User: The target is an Immunity protein 35 domain-containing protein from Hymenobacter.

Target sequence: MPKLTEQQALTIAKEILQRHALAYNIREGLTAEFTDSPATSPSVPCWCISYVSQPGEFDQHDYFLFLADATGEMLHILGPHGKLRL

Starting nanobody, numbered sequentially: QVQLVETGGGLVQAGGSLRLSCAASGSLSGINSMGWFRQAPGKEREFVATIGRRVDITYYADSVKGRFTISRDNGKNMVYLQMHSLKPEDTAIYYCAASNAYIFNNPSDADYWGQGTQVTVSS

The predicted pose of the binder on its target:
């Protein structure tokens, strides 16, 4: 069982995106998926927060924000060209 | 860097109430949650409650659910623990803790600790 609820994970993700001034498509919103056995690093229980963002006029992409379940800490954000440098 | 000062401890009879306060000062921009832990004589420090500083998330130890309430005052960097229906087993030194985690219930995730305040519940 995850320590965070889905709603708590979404709330933390929104705070993180706002703090880093990262826009997302409000109409599509965010979705969250928990896994206690992620295939990638780090191998800790985590939440994958999916969102859509359009940094350029013709540059709409899917992004994935990973949160550690134990602490709500952001592990990284995966964009179309790899991990975002924040 | 971050200083935490607890107040409000004391002696109370079983069934009574107390309110603990924790004042945080210093460089708080990296602190995303705060909480309370307690340590009874001969025991390890144990989790009591935690509250998010930037997000509205609270967690409680099973032993205090329904009796204790953690809250915060955003403008004053204060966190409170309202304790009701106190039992002798609640006797302990209560410590305020702060963390860069958005939520925590493990002492090892705390980055800063207060000096503690004694709560004694007589039967």
């Amino acid at each position: 069982m995850p320590k965070l609820t889905e709603q708590q994970a979404l709330t933390i993700a929104k705070e993180i995106l706002q703090r880093h001034a990262l826009a997302y498509n409000i109409r599509e919103g965010l979705t969250a998926e928990f896994t206690d056995s992620p295939a990638t690093s780090p191998s800790v229980p985590c939440w994958c927060i999916s969102y859509v963002s359009q940094p350029g006029e013709f540059d709409q992409h899917d992004y994935f924000l990973f949160l550690a379940d134990a602490t709500g800490e952001m592990l990284h954000i995966l964009g179309p060209h790899g991990k975002l440098r924040l | 860097q971050v200083q935490l000062v607890e107040t409000g401890g004391g002696l109370v009879q079983a069934g009574g109430s107390l309110r603990l306060s924790c004042a945080a000062s210093g460089s708080l921009s990296g602190i995303n949650s705060m909480g309370w832990f307690r340590q009874a004589p001969g025991k390890e420090r144990e989790f009591v409650a935690t509250i998010g500083r930037r997000v509205d998330i609270t967690y409680y130890a099973d032993s205090v659910k329904g009796r204790f309430t953690i809250s915060r005052d955003n403008g004053k960097n204060m966190v409170y623990l309202q304790m009701h229906s106190l039992k002798p087993e609640d006797t302990a030194i209560y410590y305020c803790a702060a963390s860069n985690a958005y939520i925590f219930n493990n002492p090892s995730d705390a980055d800063y600790w207060g000096q503690g305040t004694q709560v004694t519940v007589s039967s």

Reply: Every structure and outcome here is a computed prediction, and none rests on measurement.

User: What happens with Y102V and D109F in the nanobody's CDR3?

Reply: Predicted affinity decreases sharply, and the mutant has no reliable placement on the target. Tyr102 lies against target Ile12, Glu15, Ile16 and Gly72 and hydrogen-bonds to Arg19, while Asp109 only grazes target Thr71. Valine probably cannot span the ring's site, though either mutation could contribute.

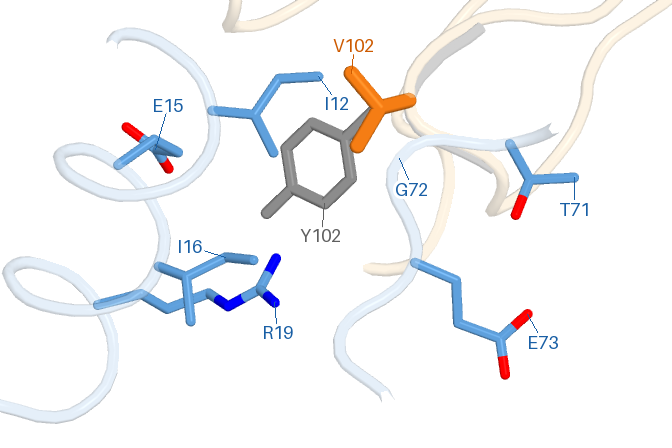
Y102V overlaid on the earlier pose near target Ile12, Glu15, Ile16 and Arg19, with the old side chain gray, the new one orange and target residues blue. Throughout, dashed lines are the polar contacts of just the one model drawn; the discussion ignores those that don't recur across predictions.

User: And N105F with D109L, in the same loop?

Reply: This is expected to be a much weaker binder, with no dependable pose. Phenylalanine cannot reproduce Asn105's hydrogen bond to target Lys3, and leucine removes a charge near target Thr71. Their separate effects are unclear.

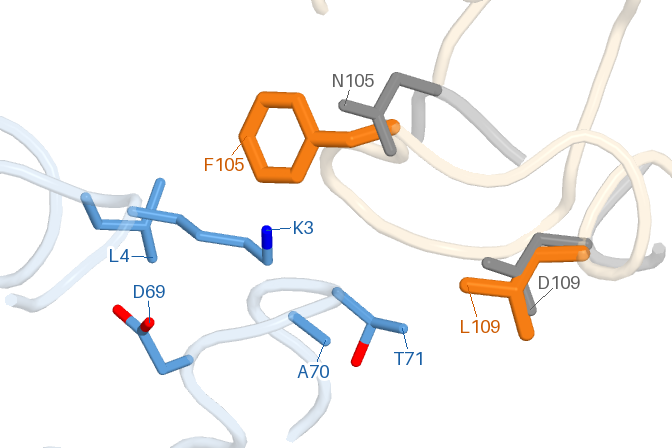
N105F and D109L with target Lys3, Ala70 and Thr71.

User: What about I103V and N105G?

Reply: The pair is predicted to be tolerated, leaving the starting design as the current lead. Val103 keeps isoleucine's contacts with target Leu4 and Thr71, including the backbone hydrogen bond to Thr71. Gly105 loses the bond to target Lys3, but binder Tyr59 gains one to target Gln8, perhaps compensating.

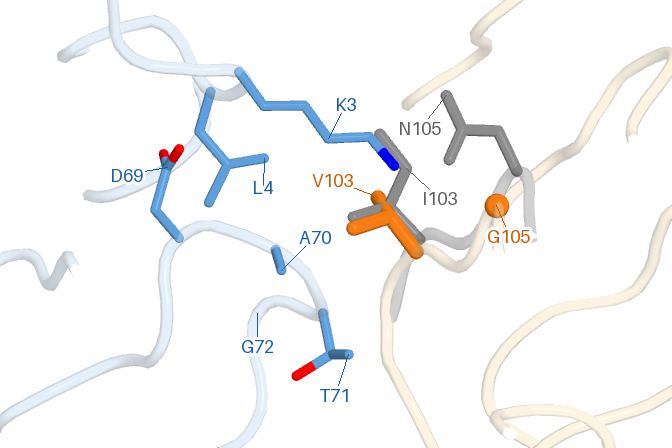
I103V and N105G with target Lys3, Leu4 and Thr71.

User: How do R54S and I57Y fare in CDR2?

Reply: They are predicted to be severely damaging, and no convincing complex forms. In the current lead, Arg54 rests against target Glu15, and Ile57 against target Gln8 and Ile12. Serine may be too short to reach that helix, or tyrosine too bulky to fit it.

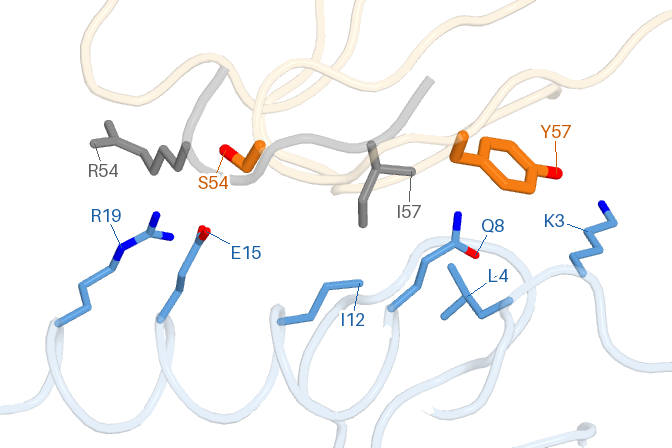
R54S and I57Y with target Gln8, Ile12, Glu15 and Arg19.

User: And V55E with Y59F, also in CDR2?

Reply: Predicted affinity decreases greatly, leaving the pose uncertain. Val55 sits against target Thr11, Ile12 and Glu15, where glutamate would meet both a nonpolar surface and a like charge. Phe59 also lacks the hydroxyl with which tyrosine can bond to the backbone of target Lys3.

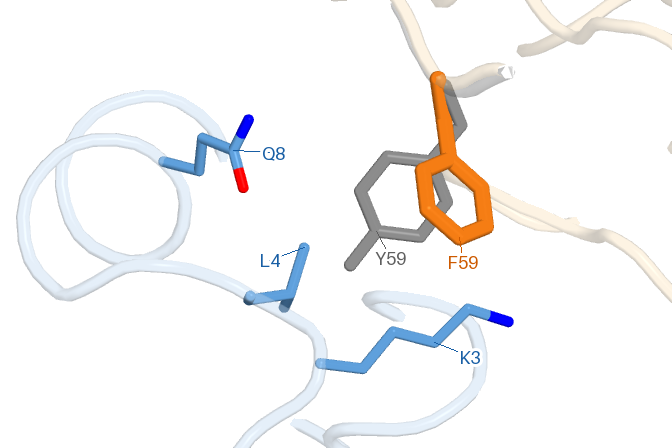
Y59F overlaid on the earlier pose near target Lys3, Leu4 and Gln8.

User: What do Y102F and I103L do?

Reply: The mutant is expected to be a weaker binder. Phe102 keeps the ring's packing but loses the hydrogen bond to target Arg19, while Leu103 retains the contacts with target Leu4 and Thr71. That suggests the hydroxyl matters, although leucine's different shape may also cost something.

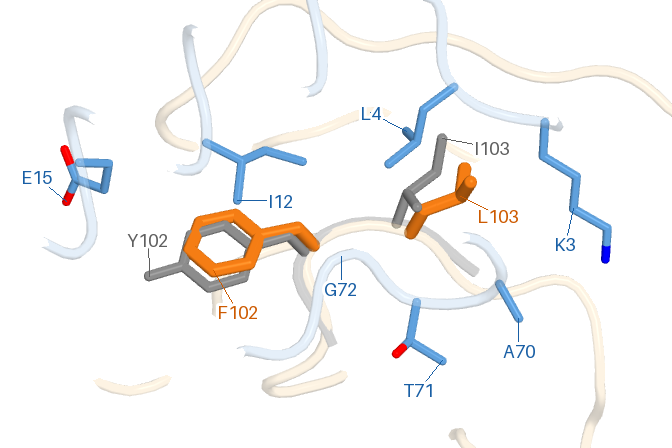
Y102F and I103L with target Leu4, Ile12, Glu15 and Thr71.

User: What about I103N with F104W?

Reply: Predicted affinity decreases. Asn103 gains a hydrogen bond to the backbone of target Lys3 but puts a polar group against target Leu4, and Trp104 loses phenylalanine's faint touch on Lys3. Binder Tyr102 also slips away from target Glu15 and Ile16, so lost packing may outweigh the new bond.

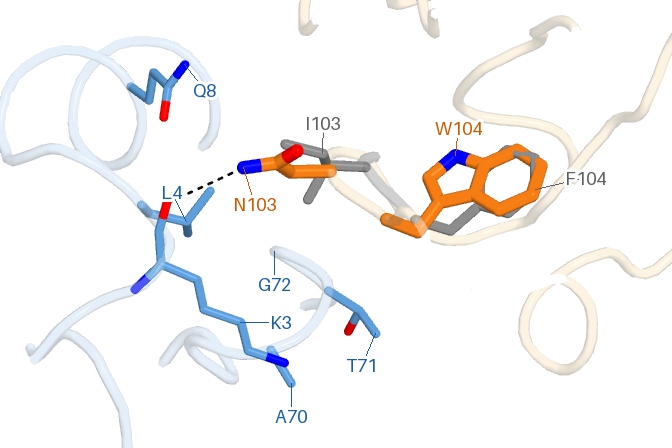
I103N and F104W with target Lys3, Leu4 and Thr71.

User: And N100R with N105D, in CDR3?

Reply: These are predicted to be advantageous, and the mutant becomes the current lead. Asp105 turns the hydrogen bond with target Lys3 into a salt bridge. Arg100 just reaches target Glu73, whereas asparagine had no stable contact. Both put opposite charges near each other, a plausible source of the shared gain.

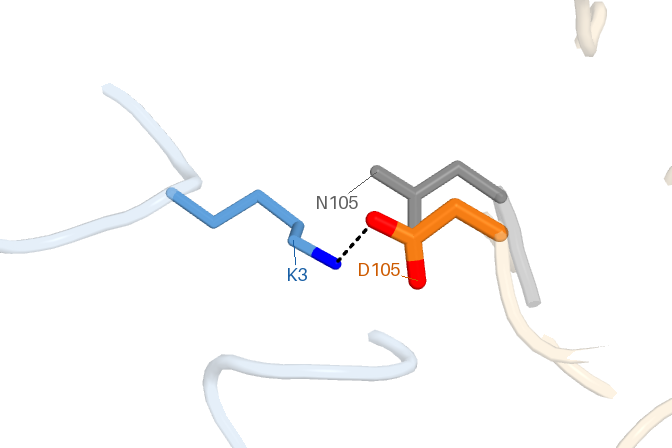
N105D with target Lys3.

User: How do Y59K and Y102H compare with that?

Reply: A much weaker binder is expected, with no trustworthy pose. Lys59 brings a positive charge to where tyrosine lay against target Lys3. Histidine is shorter than Tyr102 and probably cannot keep its hydrogen bonds, which in the current lead reach both target Glu15 and Arg19.

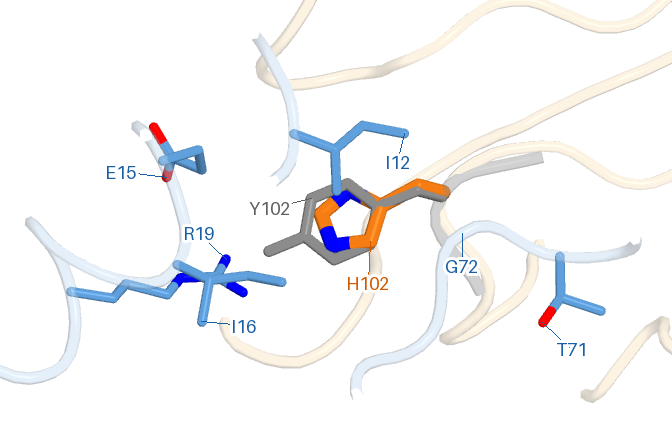
Y102H with target Ile12, Glu15, Ile16 and Arg19.

User: What happens with R54Y and I57G?

Reply: The combination is predicted to be highly damaging. Tyr54 only skims target Glu15 and Arg19, which arginine lay against, and Gly57 gives up isoleucine's packing with target Gln8 and Ile12. New hydrogen bonds from CDR2 to Gln8 apparently cannot replace that close fit.

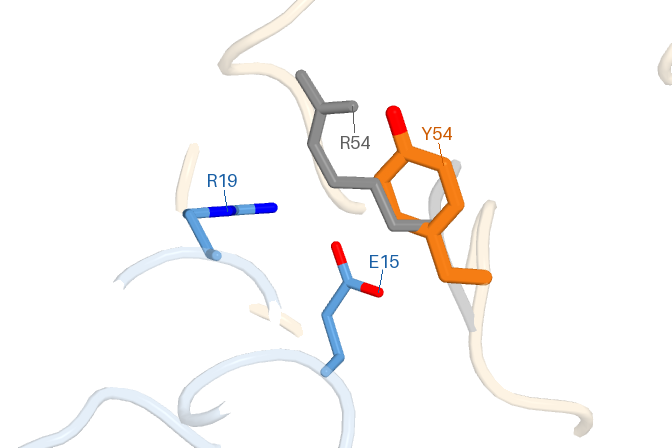
R54Y with target Glu15 and Arg19.

User: And I57T together with Y102V?

Reply: Predicted affinity decreases steeply, and the nanobody finds no clear position. Ile57 and Tyr102 both cover target Ile12, so smaller replacements probably strip nonpolar contact from both sides. Valine also cannot form tyrosine's hydrogen bonds to target Glu15 and Arg19.

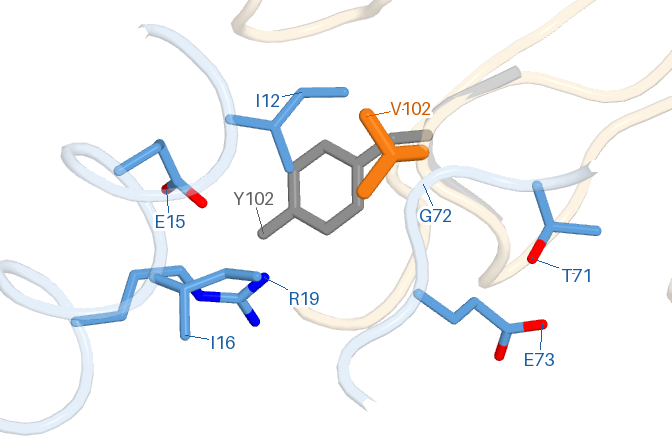
Y102V overlaid on the earlier pose near target Ile12, Glu15, Ile16 and Arg19.

User: What about R54H and V55W?

Reply: This mutant is expected to be a far weaker binder. His54 loses arginine's contact with target Glu15, while Trp55 touches Glu15 but loses valine's hold on target Thr11 and Ile12. Binder Tyr102 also parts from Glu15, suggesting that the larger ring disturbs the neighboring fit.

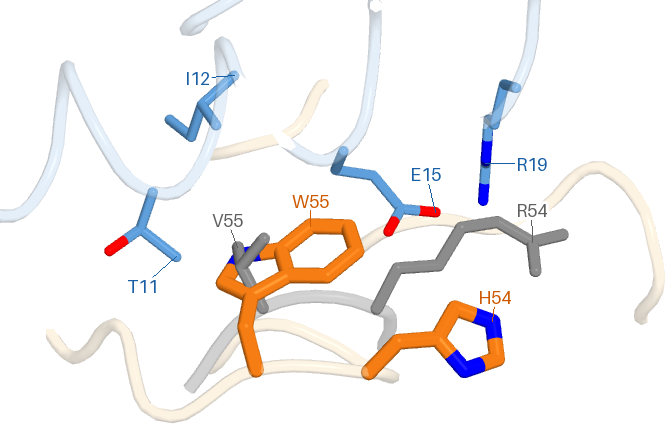
R54H and V55W with target Thr11, Ile12, Glu15 and Arg19.

User: How about S29V in CDR1, with D109E?

Reply: Predicted affinity is essentially unchanged, so the current lead stays. Val29 loses serine's glancing contact with target Arg19, and the longer Glu109 settles against target Thr71. These effects may be small or may cancel.

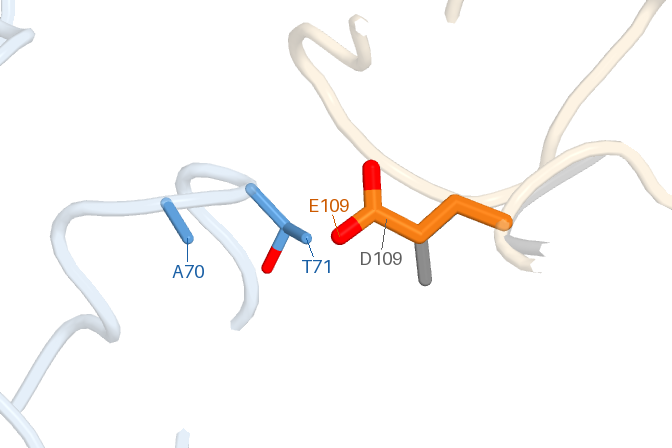
D109E with target Ala70 and Thr71.

User: And F104V with D109F?

Reply: Predicted affinity increases, making this the current lead. Phe109 lies against target Ala70 and Thr71, a small uncharged patch that aspartate hardly reached. Position 104 has no lasting target contact either way, though valine could influence the loop's shape. D109F was also in the first mutant, which points to Y102V as the likelier cause of that loss.

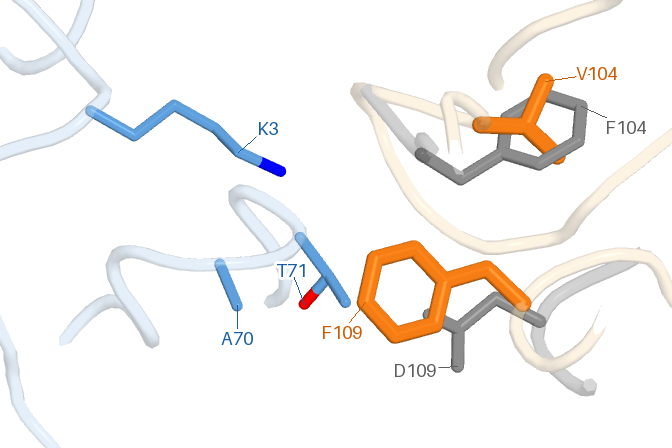
F104V and D109F with target Lys3, Ala70 and Thr71.

User: What do Y59L and R100K do?

Reply: They are predicted to be damaging. Leu59 still touches target Lys3 but loses tyrosine's hydrogen bonds to that residue's backbone and to target Gln8. Lys100 keeps both the positive charge and the contact with target Glu73, so position 59 is the more probable cause.

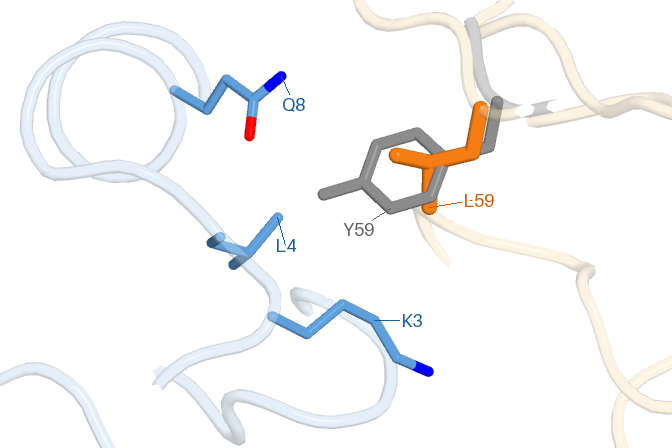
Y59L with target Lys3, Leu4 and Gln8.

User: And R100Q with Y102E?

Reply: Expect a much weaker binder, with no credible pose. Gln100 removes the positive charge beside target Glu73. Glu102 replaces the ring covering target Ile12 and Ile16 with an acid that Glu15 probably repels.

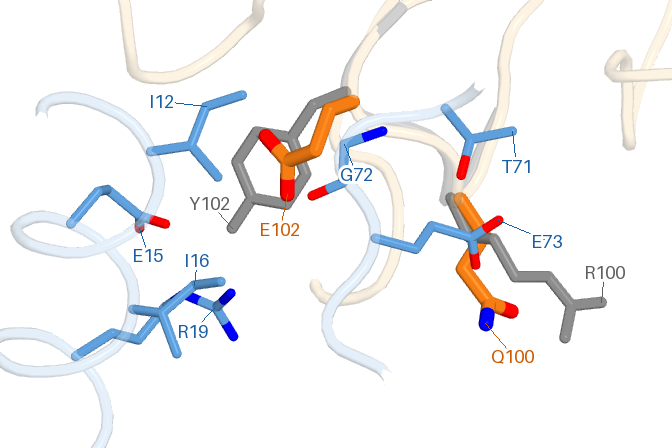
R100Q and Y102E overlaid on the earlier pose near target Ile12, Glu15, Arg19 and Glu73.

User: What about N32G in CDR1, with I103F?

Reply: The mutant is expected to be a stronger binder and becomes the current lead. Phe103 keeps contact with target Leu4 and Thr71 and extends to Lys3 and Ala70, although the backbone hydrogen bond to Thr71 is lost. Gly32 gives up only a marginal contact with target Arg19. Broader packing plausibly explains the gain, but glycine may contribute.

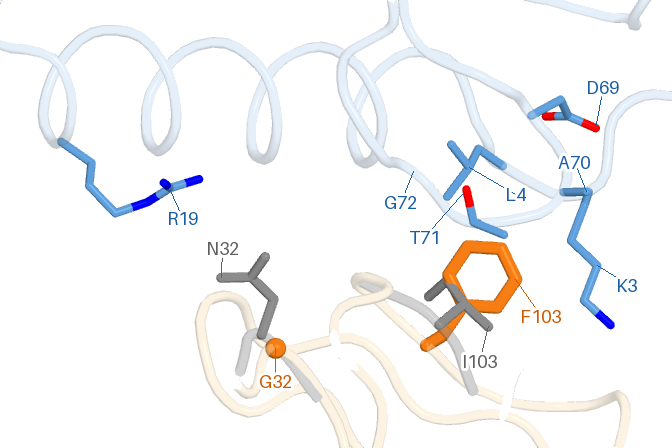
N32G and I103F with target Lys3, Leu4, Arg19, Ala70 and Thr71.

User: And V55I with I57F?

Reply: Predicted affinity decreases dramatically. Ile55 loses valine's contact with target Glu15, Phe57 loses isoleucine's contact with target Ile12, and binder Tyr59 comes away from target Lys3 and Gln8. The added bulk seems to displace CDR2.

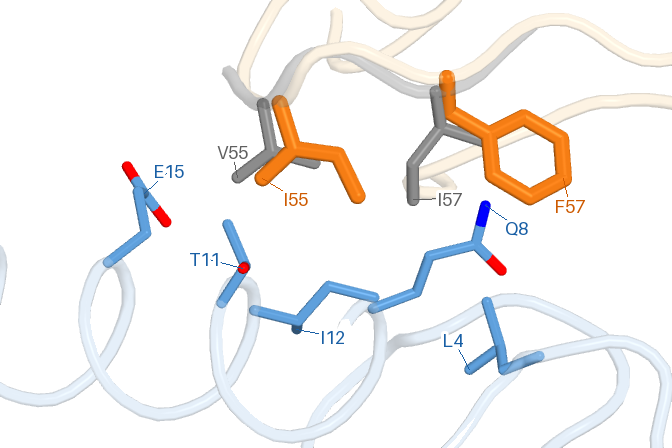
V55I and I57F with target Gln8, Thr11, Ile12 and Glu15.

User: Which design is best overall?

Reply: The one carrying N32G, N100R, I103F, F104V, N105D and D109F. It is expected to be a much stronger binder than the start, and its interface is predicted with confidence.

Final sequence: QVQLVETGGGLVQAGGSLRLSCAASGSLSGIGSMGWFRQAPGKEREFVATIGRRVDITYYADSVKGRFTISRDNGKNMVYLQMHSLKPEDTAIYYCAASRAYFVDNPSFADYWGQGTQVTVSS

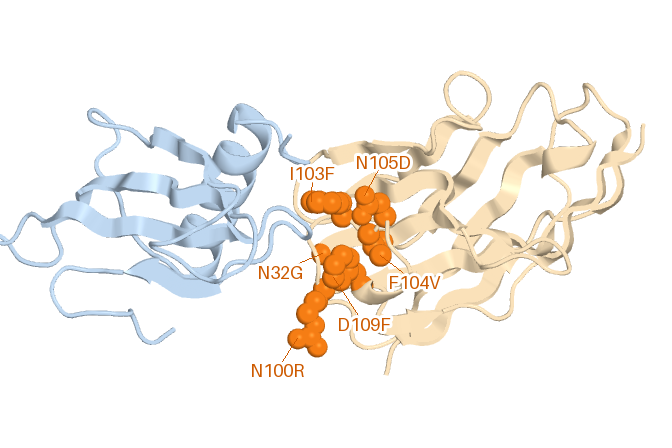
The final complex, with the target pale blue, the binder pale orange and side chains that differ from the start as orange spheres.

User: What does this target want from a binder?

Reply: Along the target's helix, the predictions favor tyrosine at binder position 102, covering Ile12 and Ile16 while hydrogen-bonding to Glu15 and Arg19. Its backbone also bonds to target Thr71. Compact, nonpolar Val55 and Ile57 fit beside target Ile12. Arg54 forms a salt bridge with target Glu15 in the final model, despite the nearby Arg19, and Tyr59 hydrogen-bonds to target Gln8 and the Lys3 backbone.

On the target's loops, the predictions favor aromatic rings at binder positions 103 and 109 against Ala70 and Thr71, an acid at 105 facing Lys3, and a positive charge at 100 near Glu73.

They disfavor replacing the binder's Tyr102, Tyr59 or Arg54, adding bulk or charge at 55, and enlarging or shrinking Ile57. Because every mutant changes two positions, each single-residue preference remains an inference.